Side chains at the interface of a nanobody and an Inhibitor I9 domain-containing protein

The target is an Inhibitor I9 domain-containing protein from Capnocytophaga, or possibly one domain of it: MNKFFLISIGLMLFSCKTLQKKVEQRDTDTLILLYEAATPTASLKKEFAKYGAEILYEYKNINGFAIRIPKEKSLEQAKTHFSKVKGVLSVEKDEKVEINQ

The starting binder is a nanobody (VHH) of 120 residues: QVQLVESGGGLVQAGGSLRLSCAASGFIVSNYLNGWYRQAPGKQRELVAAITSEGTPNYADFVEGRFTISRGNAKNTVYLQMNSLSVEDTAVYYCATLRLGPGGPVEVYWGQGTQVTVSS

The two are predicted to dock like this:
């Protein structure tokens, strides 16, 4: 039992870098977008539709949207694209940040 | 446990300056997106400025270069430096921290607000 467990730990350590690389694949296909309050949200929704992005949530109280990016498009490229849209103030990946880190 | 406390508001003459502070406890502000919002009487709350976890600041167009958002990481505090104030800047100012999660709703933590009053 213990010797088998130790061998498994050793294999896990060797695979750790490969597994960490695989685990590093994106946890999300979602961007959080904050907009200036004066921005007509209808214009933003047209931009989302034109890009093929899906509105998951609209957060009027923070002037924000959560949008899903199509899997064939890069999340980084989408972030850059929407950051240039008039009225958009901030675009962030919807990634969990560890609180204790 | 999570708490945001704004300070630094008050009465100021047009053309004057104020520095707002938002002291955080229960989390590290630099791990999250932080924003300043304001709400004038009879109006909806509006985003004034935001700073990303990487430290990139962004401003609403009406700021017109007059405000600066920043963080003091050693003090776990978010700041809004407001210069060249006008009567139109009169509002309650709120700081917010946006906790982002994968594919889920954004959690928003608000402070209590601090009043800024600009007299002519």
């Amino acid at each position: 039992m213990n010797k088998f467990f130790l061998i498994s730990i050793g294999l896990m350590l060797f695979s750790c870098k490969t597994l960490q690389k695989k685990v590093e694949q994106r946890d999300t296909d979602t961007l959080i977008l904050l907009y200036e309050a004066a921005t007509p949200t209808a214009s933003l929704k047209k931009e989302f539709a034109k890009y093929g992005a899906e509105i998951l949530y609209e957060y009027k109280n923070i002037n924000g949207f959560a949008i899903r990016i199509p899997k064939e498009k890069s999340l980084e490229q989408a972030k850059t694209h929407f950051s240039k849209v008039k009225g958009v103030l901030s675009v962030e990946k919807d990634e969990k940040v560890e609180i204790n880190q | 446990q999570v708490q945001l406390v704004e300070s630094g508001g008050g009465l100021v003459q047009a053309g004057g300056s104020l520095r707002l502070s938002c002291a955080a406890s229960g989390f590290i502000v630099s791990n999250y997106l932080n924003g300043w919002y304001r709400q004038a009487p009879g109006k909806q709350r509006e985003l004034v400025a935001a700073i990303t976890s990487e430290g990139t600041p962004n401003y609403a167009d009406f700021v017109e270069g007059r405000f600066t958002i920043s963080r003091g990481n050693a003090k776990n505090t978010v700041y809004l430096q407001m210069n060249s104030l006008s009567v139109e800047d009169t509002a309650v100012y709120y700081c917010a921290t946006l906790r982002l999660g994968p594919g889920g709703p954004v959690e928003v933590y608000w402070g209590q607000g601090t009043q800024v009053t600009v007299s002519s």

Residues are numbered sequentially along each chain, not by an antibody scheme. The target site has a hydrophobic part, made of strand residues Ile32, Leu34, Tyr57, Tyr59 and Leu89 and loop residue Ile62. A more polar stretch runs from strand residue Glu92 into a loop carrying Asp94, Glu95, Lys96 and the nonpolar Val97. The binder meets the site with its framework and its three binding loops, CDR1, CDR2 and CDR3.

All structures and binding changes here are computed predictions, not measurements. Each variant is built on and compared with the running best, initially the starting binder.

Here's the takeaway for p.Tyr59Phe: predicted binding holds steady. Binder Tyr59, in CDR2, only grazes target Leu89, and phenylalanine does the same, so the hydroxyl seems to contribute little. A backbone hydrogen bond from binder Gly101 to target Asp94 also disappears, at no evident cost. Tyrosine stays.

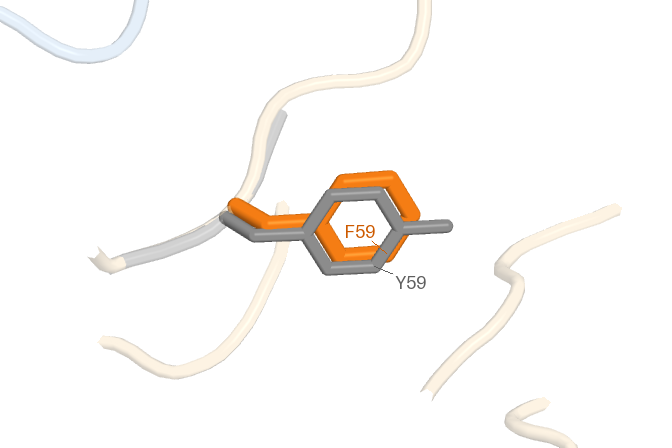
The p.Tyr59Phe site, with the old side chain gray and the new one orange; target residues, blue in close-ups, are too distant to be drawn here. In every panel, a dashed line is a polar contact in that particular model; some don't hold up in repeat predictions, and the text doesn't count them.

With p.Leu100Ile, the binder is predicted to hold the target about as firmly. In CDR3, Leu100 rests against target Ile32. Isoleucine keeps that contact and reaches target Asp94, while binder Arg99 comes near the similarly positive target Lys96. Moving a branch within the same aliphatic bulk apparently brings no net benefit, and the running best is unchanged.

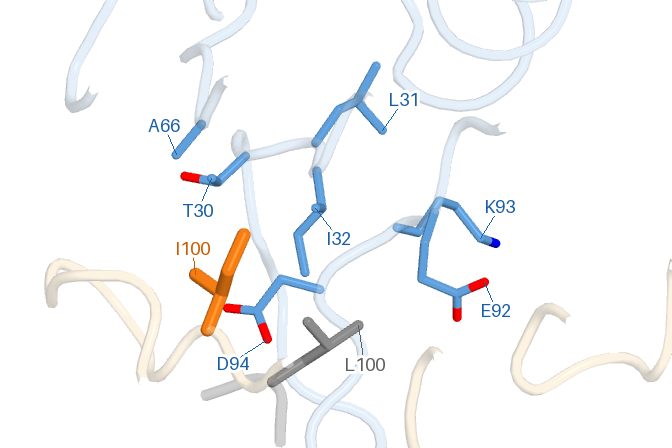
The p.Leu100Ile site, with target residues including Ile32, Glu92 and Asp94.

For the p.Arg99Trp variant, we'd expect binding to be on par with the running best's. Both side chains at this CDR3 position lean on target Ile99. Arginine has a hydrocarbon stem beneath its charged tip, which may serve that contact as well as an indole ring does. The substitution is not kept.

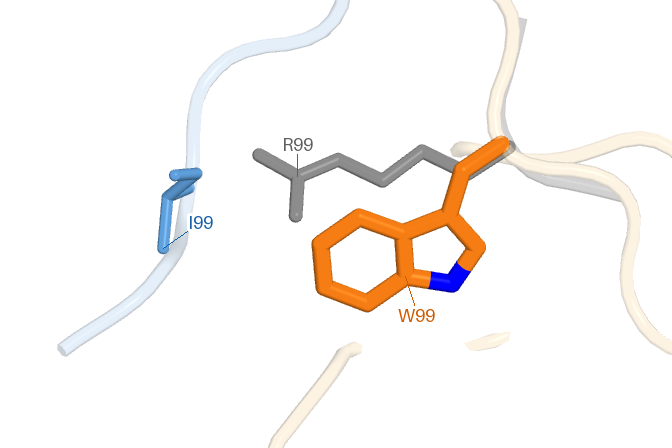
The p.Arg99Trp site beside target Ile99.

The takeaway for p.Leu100Phe is that predicted binding improves greatly. Where leucine meets only target Ile32, phenylalanine also lies against Glu92 and Asp94. Elsewhere, binder Pro105 gains contact with target Tyr59, and binder Leu33 loses contact with target Glu92. A broad, flat ring plausibly covers both the hydrophobic residue and the carbon portions of the acidic ones. This variant becomes the running best.

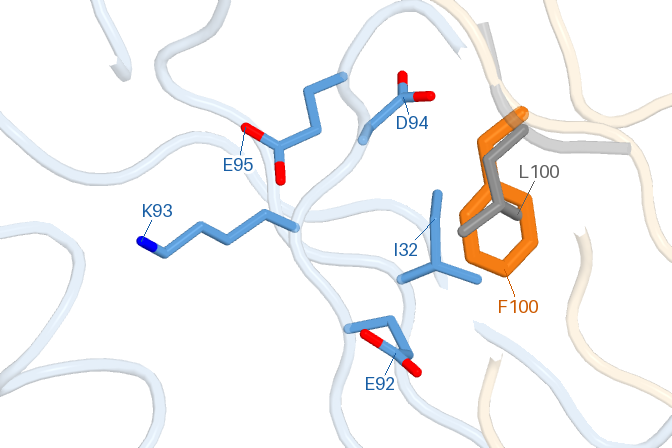
The p.Leu100Phe site, with target Ile32 and Glu92 through Glu95.

With p.Phe100Glu, the binder is predicted to hold the target far less firmly. The ring that spans target Ile32, Glu92 and Asp94 is gone, and the modelled complex is too uncertain to assign contacts to glutamate. Lost packing and a negative charge beside acidic residues are likely causes, though this is an inference from chemistry. Phe100 stays.

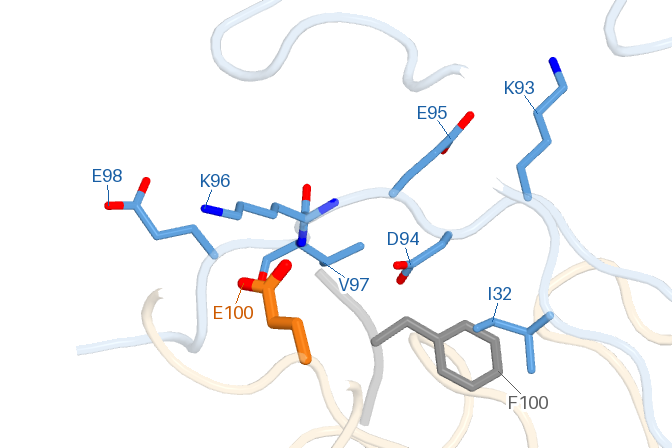
The p.Phe100Glu site, with target Ile32 and Lys93 through Glu98.

For p.Pro102Leu, we'd expect binding to be stronger than the running best's. Pro102, in CDR3, sits against target Glu95 and Lys96, whereas leucine merely brushes Asp94, so the contacts do not explain the gain. Proline restricts the backbone, and removing it may let the loop settle differently. Leu102 joins Phe100 in the running best.

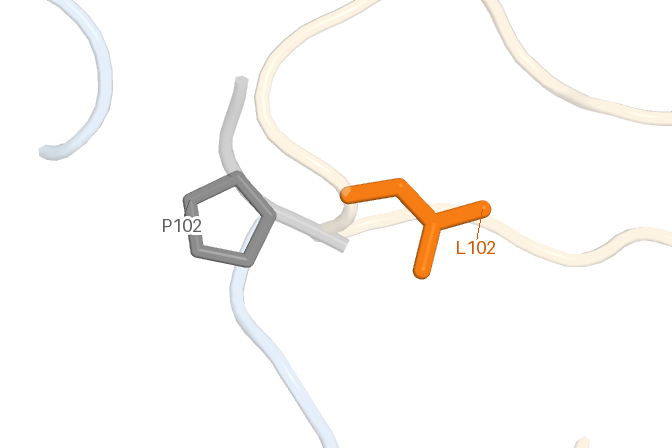
The p.Pro102Leu site, with the old binder laid onto the new pose and no target residue near enough to draw.

Here's the takeaway for p.Gly103His: predicted binding deteriorates. In the running best, this CDR3 glycine no longer has its initial hydrogen bond to target Asp94, and neither it nor histidine touches the target consistently. Elsewhere, binder Asn31 meets target Val23, binder Tyr32 hydrogen-bonds to target Glu98, and binder Glu54 approaches the like charge of target Glu95. These scattered changes suggest that adding a side chain disturbs the loop and shifts the binder. Glycine is retained.

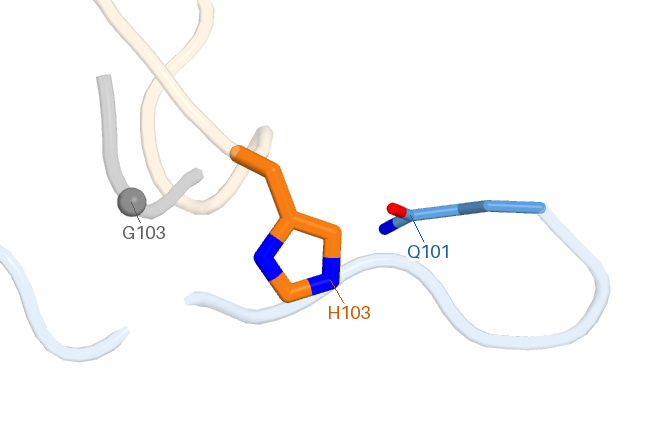
The p.Gly103His site and target Gln101, with the old binder laid onto the new pose.

With p.Asn31Ile, the modelled binder holds the target about as firmly. Asn31, in CDR1, skims target Val97 and Glu98, while isoleucine makes fuller contact with Val97. Pairing nonpolar side chains is chemically reasonable, but this contact seems to add little, and the substitution is set aside.

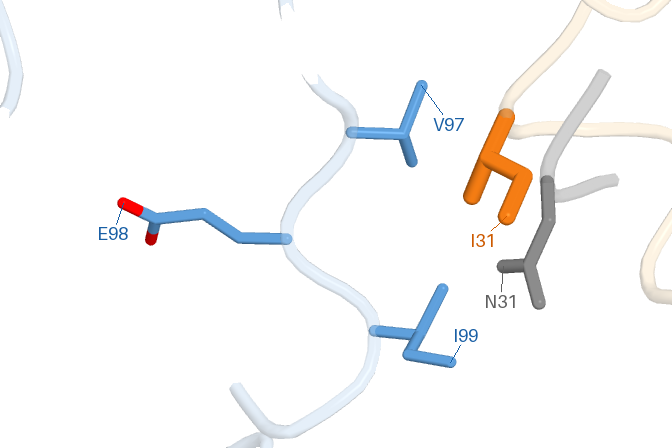
The p.Asn31Ile site, with target Val97, Glu98 and Ile99.

For the p.Val106Thr variant, we'd expect weaker binding than the running best's. Val106, in CDR3, nestles against target Ile32 and Tyr59 and hydrogen-bonds to that tyrosine through its own backbone. Threonine preserves the Tyr59 interactions but loses Ile32. Since the side chains have nearly the same shape, the likely problem is a hydroxyl replacing a methyl in nonpolar surroundings. Valine stays.

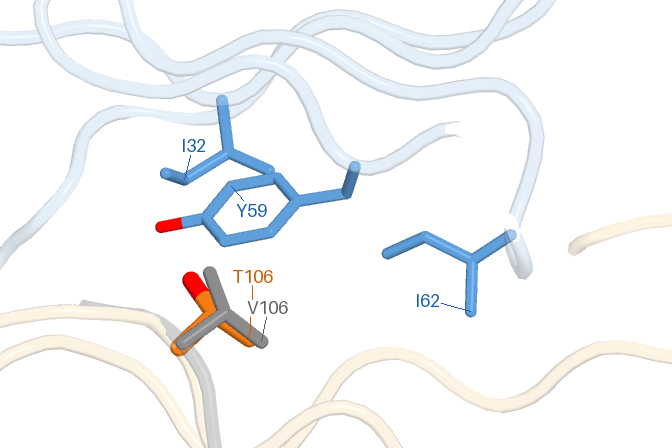
The p.Val106Thr site, with target Ile32, Tyr59 and Ile62.

The takeaway for p.Asn31Trp is that predicted binding holds steady. In place of asparagine's light touch on target Val97 and Glu98, tryptophan lies against Val97 and the target's terminal Gln101. Chain ends are often mobile, which may be why the extra reach earns nothing. The running best keeps Asn31.

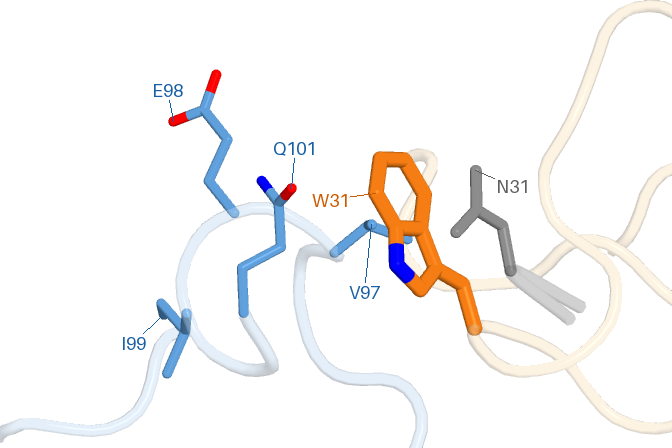
The p.Asn31Trp site, with target Val97, Glu98, Ile99 and Gln101.

With p.Phe100Ser, the binder is expected to hold the target less firmly. Serine trades the ring's packing against target Ile32, Glu92 and Asp94 for hydrogen bonds to Asp94 and the backbone of Lys96. Binder Tyr32 also gains packing and a hydrogen bond with target Glu98. Polar groups give up bonds to water when they pair, so these additions probably cannot repay the loss of the ring. Serine is not carried forward.

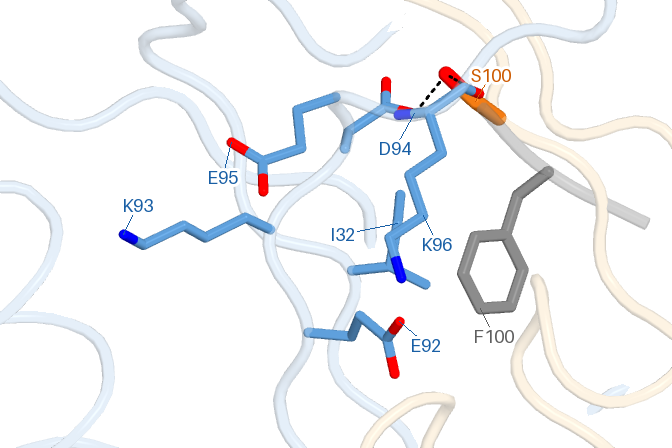
The p.Phe100Ser site, with target Ile32 and Glu92 through Lys96.

For p.Asn31Asp, we'd expect binding to match the running best's. Aspartate is about the size of asparagine and turns a glancing contact with target Val97 into a closer one. Its negative charge appears tolerated despite nearby target Glu98, perhaps because it can remain in water. The running best does not change.

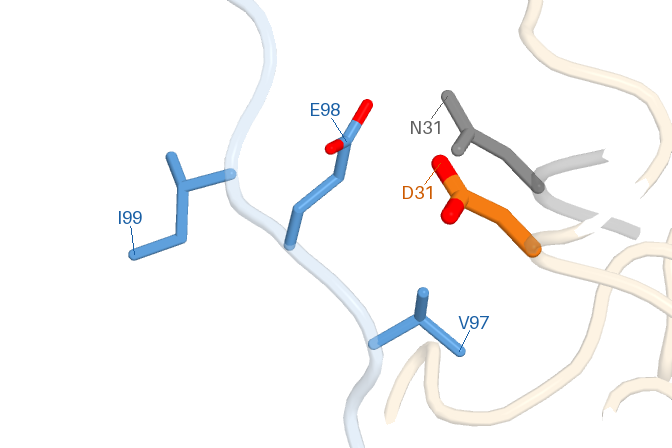
The p.Asn31Asp site, with target Val97, Glu98 and Ile99.

Here's the takeaway for p.Leu98Ile: predicted binding improves. This CDR3 residue touches target Leu34 and Ile62 both before and after, so its partners alone do not account for the difference. Isoleucine branches nearer the backbone, which may fit this hydrophobic patch more snugly or steady the base of the loop. Ile98 enters the running best alongside Phe100 and Leu102.

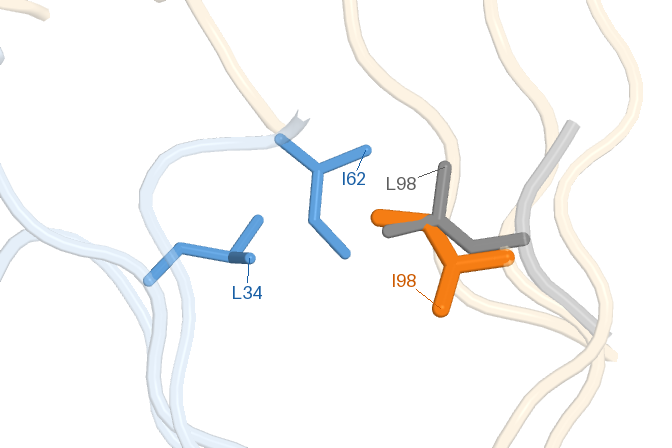
The p.Leu98Ile site, with target Leu34 and Ile62.

With p.Phe100Thr, the binder is predicted to hold the target less firmly. In the current running best, the ring lies across target Glu92, Asp94 and Val97. Threonine keeps only Asp94 of these and adds a hydrogen bond to the backbone of target Glu95. As with serine, a small polar side chain seems unable to replace the ring's broad coverage. Phenylalanine remains.

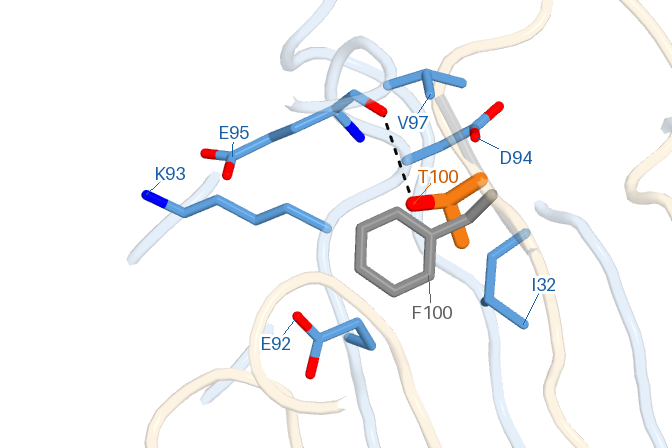
The p.Phe100Thr site, with target Ile32, Glu92 through Glu95, and Val97.

For the p.Gly101His variant, we'd expect binding to be weaker than the running best's. The backbone of Gly101, in CDR3, hydrogen-bonds to target Asp94, which histidine hardly reaches. Binder Asn31, Tyr32 and Phe100 all lose target Val97, with Asn31 moving to target Val23 and Tyr32 to target Glu98. Because p.Tyr59Phe loses the same hydrogen bond without penalty, the wider rearrangement, perhaps forced by the added bulk, may matter more. Glycine stays.

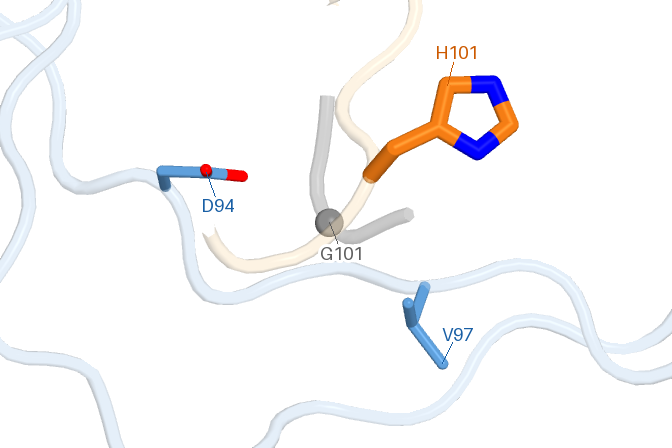
The p.Gly101His site and target Asp94 and Val97, with the old binder laid onto the new pose.

The takeaway for p.Asn31Ser is that predicted binding deteriorates. Asn31 now rests against target Val97, as does serine, but binder Tyr32 and Phe100 lose their hold on that valine. In exchange, binder Thr52 meets target Glu92, binder Phe100 meets target Ile32, and binder Arg99 forms a salt bridge with target Glu98. Serine is smaller than the tolerated isoleucine, tryptophan and aspartate and may support its neighbours less well, although those variants come from an earlier running best. Asn31 is retained.

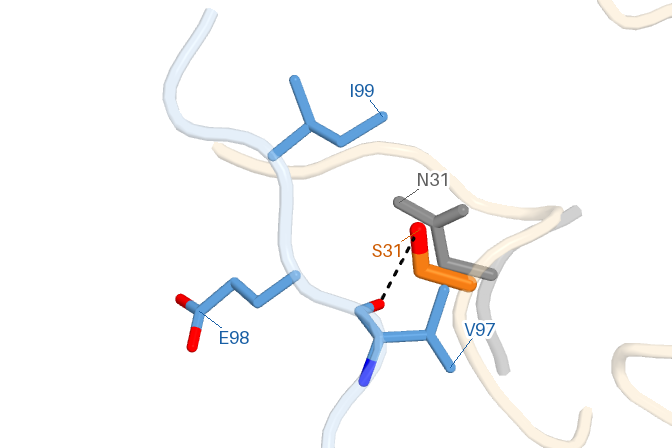
The p.Asn31Ser site, with target Val97, Glu98 and Ile99.

With p.Gly101Glu, the modelled binder holds the target far less firmly. The backbone hydrogen bond to target Asp94 gives way to a faint contact. Binder Phe100 exchanges target Val97 for Ile32, and binder Thr52 picks up target Glu92. As with histidine, a side chain seems hard to accommodate here, and a negative charge near target Asp94 and Glu95 could explain the larger penalty. The substitution is dropped.

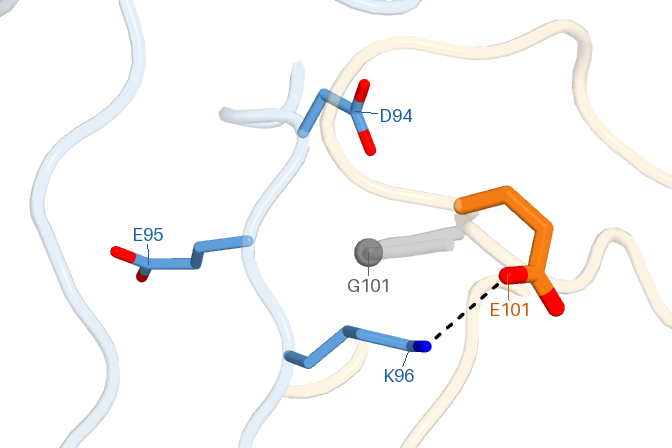
The p.Gly101Glu site, with target Asp94, Glu95 and Lys96.

The best design overall is p.Leu98Ile + p.Leu100Phe + p.Pro102Leu, which has a confidently modelled interface and is predicted to bind far better than the starting binder: QVQLVESGGGLVQAGGSLRLSCAASGFIVSNYLNGWYRQAPGKQRELVAAITSEGTPNYADFVEGRFTISRGNAKNTVYLQMNSLSVEDTAVYYCATIRFGLGGPVEVYWGQGTQVTVSS

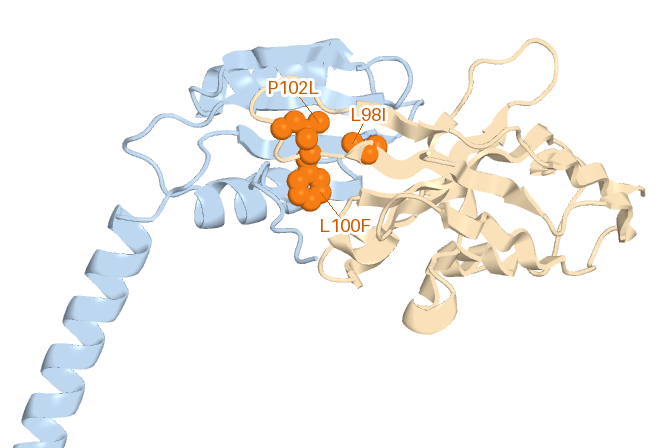
The whole final complex, with the target pale blue, the binder pale orange and the side chains of p.Leu98Ile + p.Leu100Phe + p.Pro102Leu as orange spheres.

The predictions favor a binder that covers this site with well-fitted nonpolar side chains from CDR3. Phenylalanine at binder position 100 gives the largest gain and lies over target Glu92, Asp94 and Val97 in the final complex. Isoleucine is preferred to leucine at 98, against target Leu34 and Ile62, and valine to threonine at 106, against target Ile32 and Tyr59. Between them, the loop fares best with glycine at 101 and 103 and leucine in place of proline at 102, probably for reasons of loop shape.

Other contacts support the modelled interface, though no variant tests them. Binder Tyr37, Val108 and Trp110 gather around target Ile62, binder Leu47 covers target Leu34 and Leu89, and binder Ser53, Glu54 and Asn58 make polar links to target Glu92, Lys79 and the Leu89 backbone, respectively. Binder positions 59 and 99 tolerate the replacements tried, as does 31 apart from serine. The predictions argue against small polar residues at 100 or 106, added bulk at 101 or 103, and above all glutamate at 100 or 101, next to the target's acidic stretch.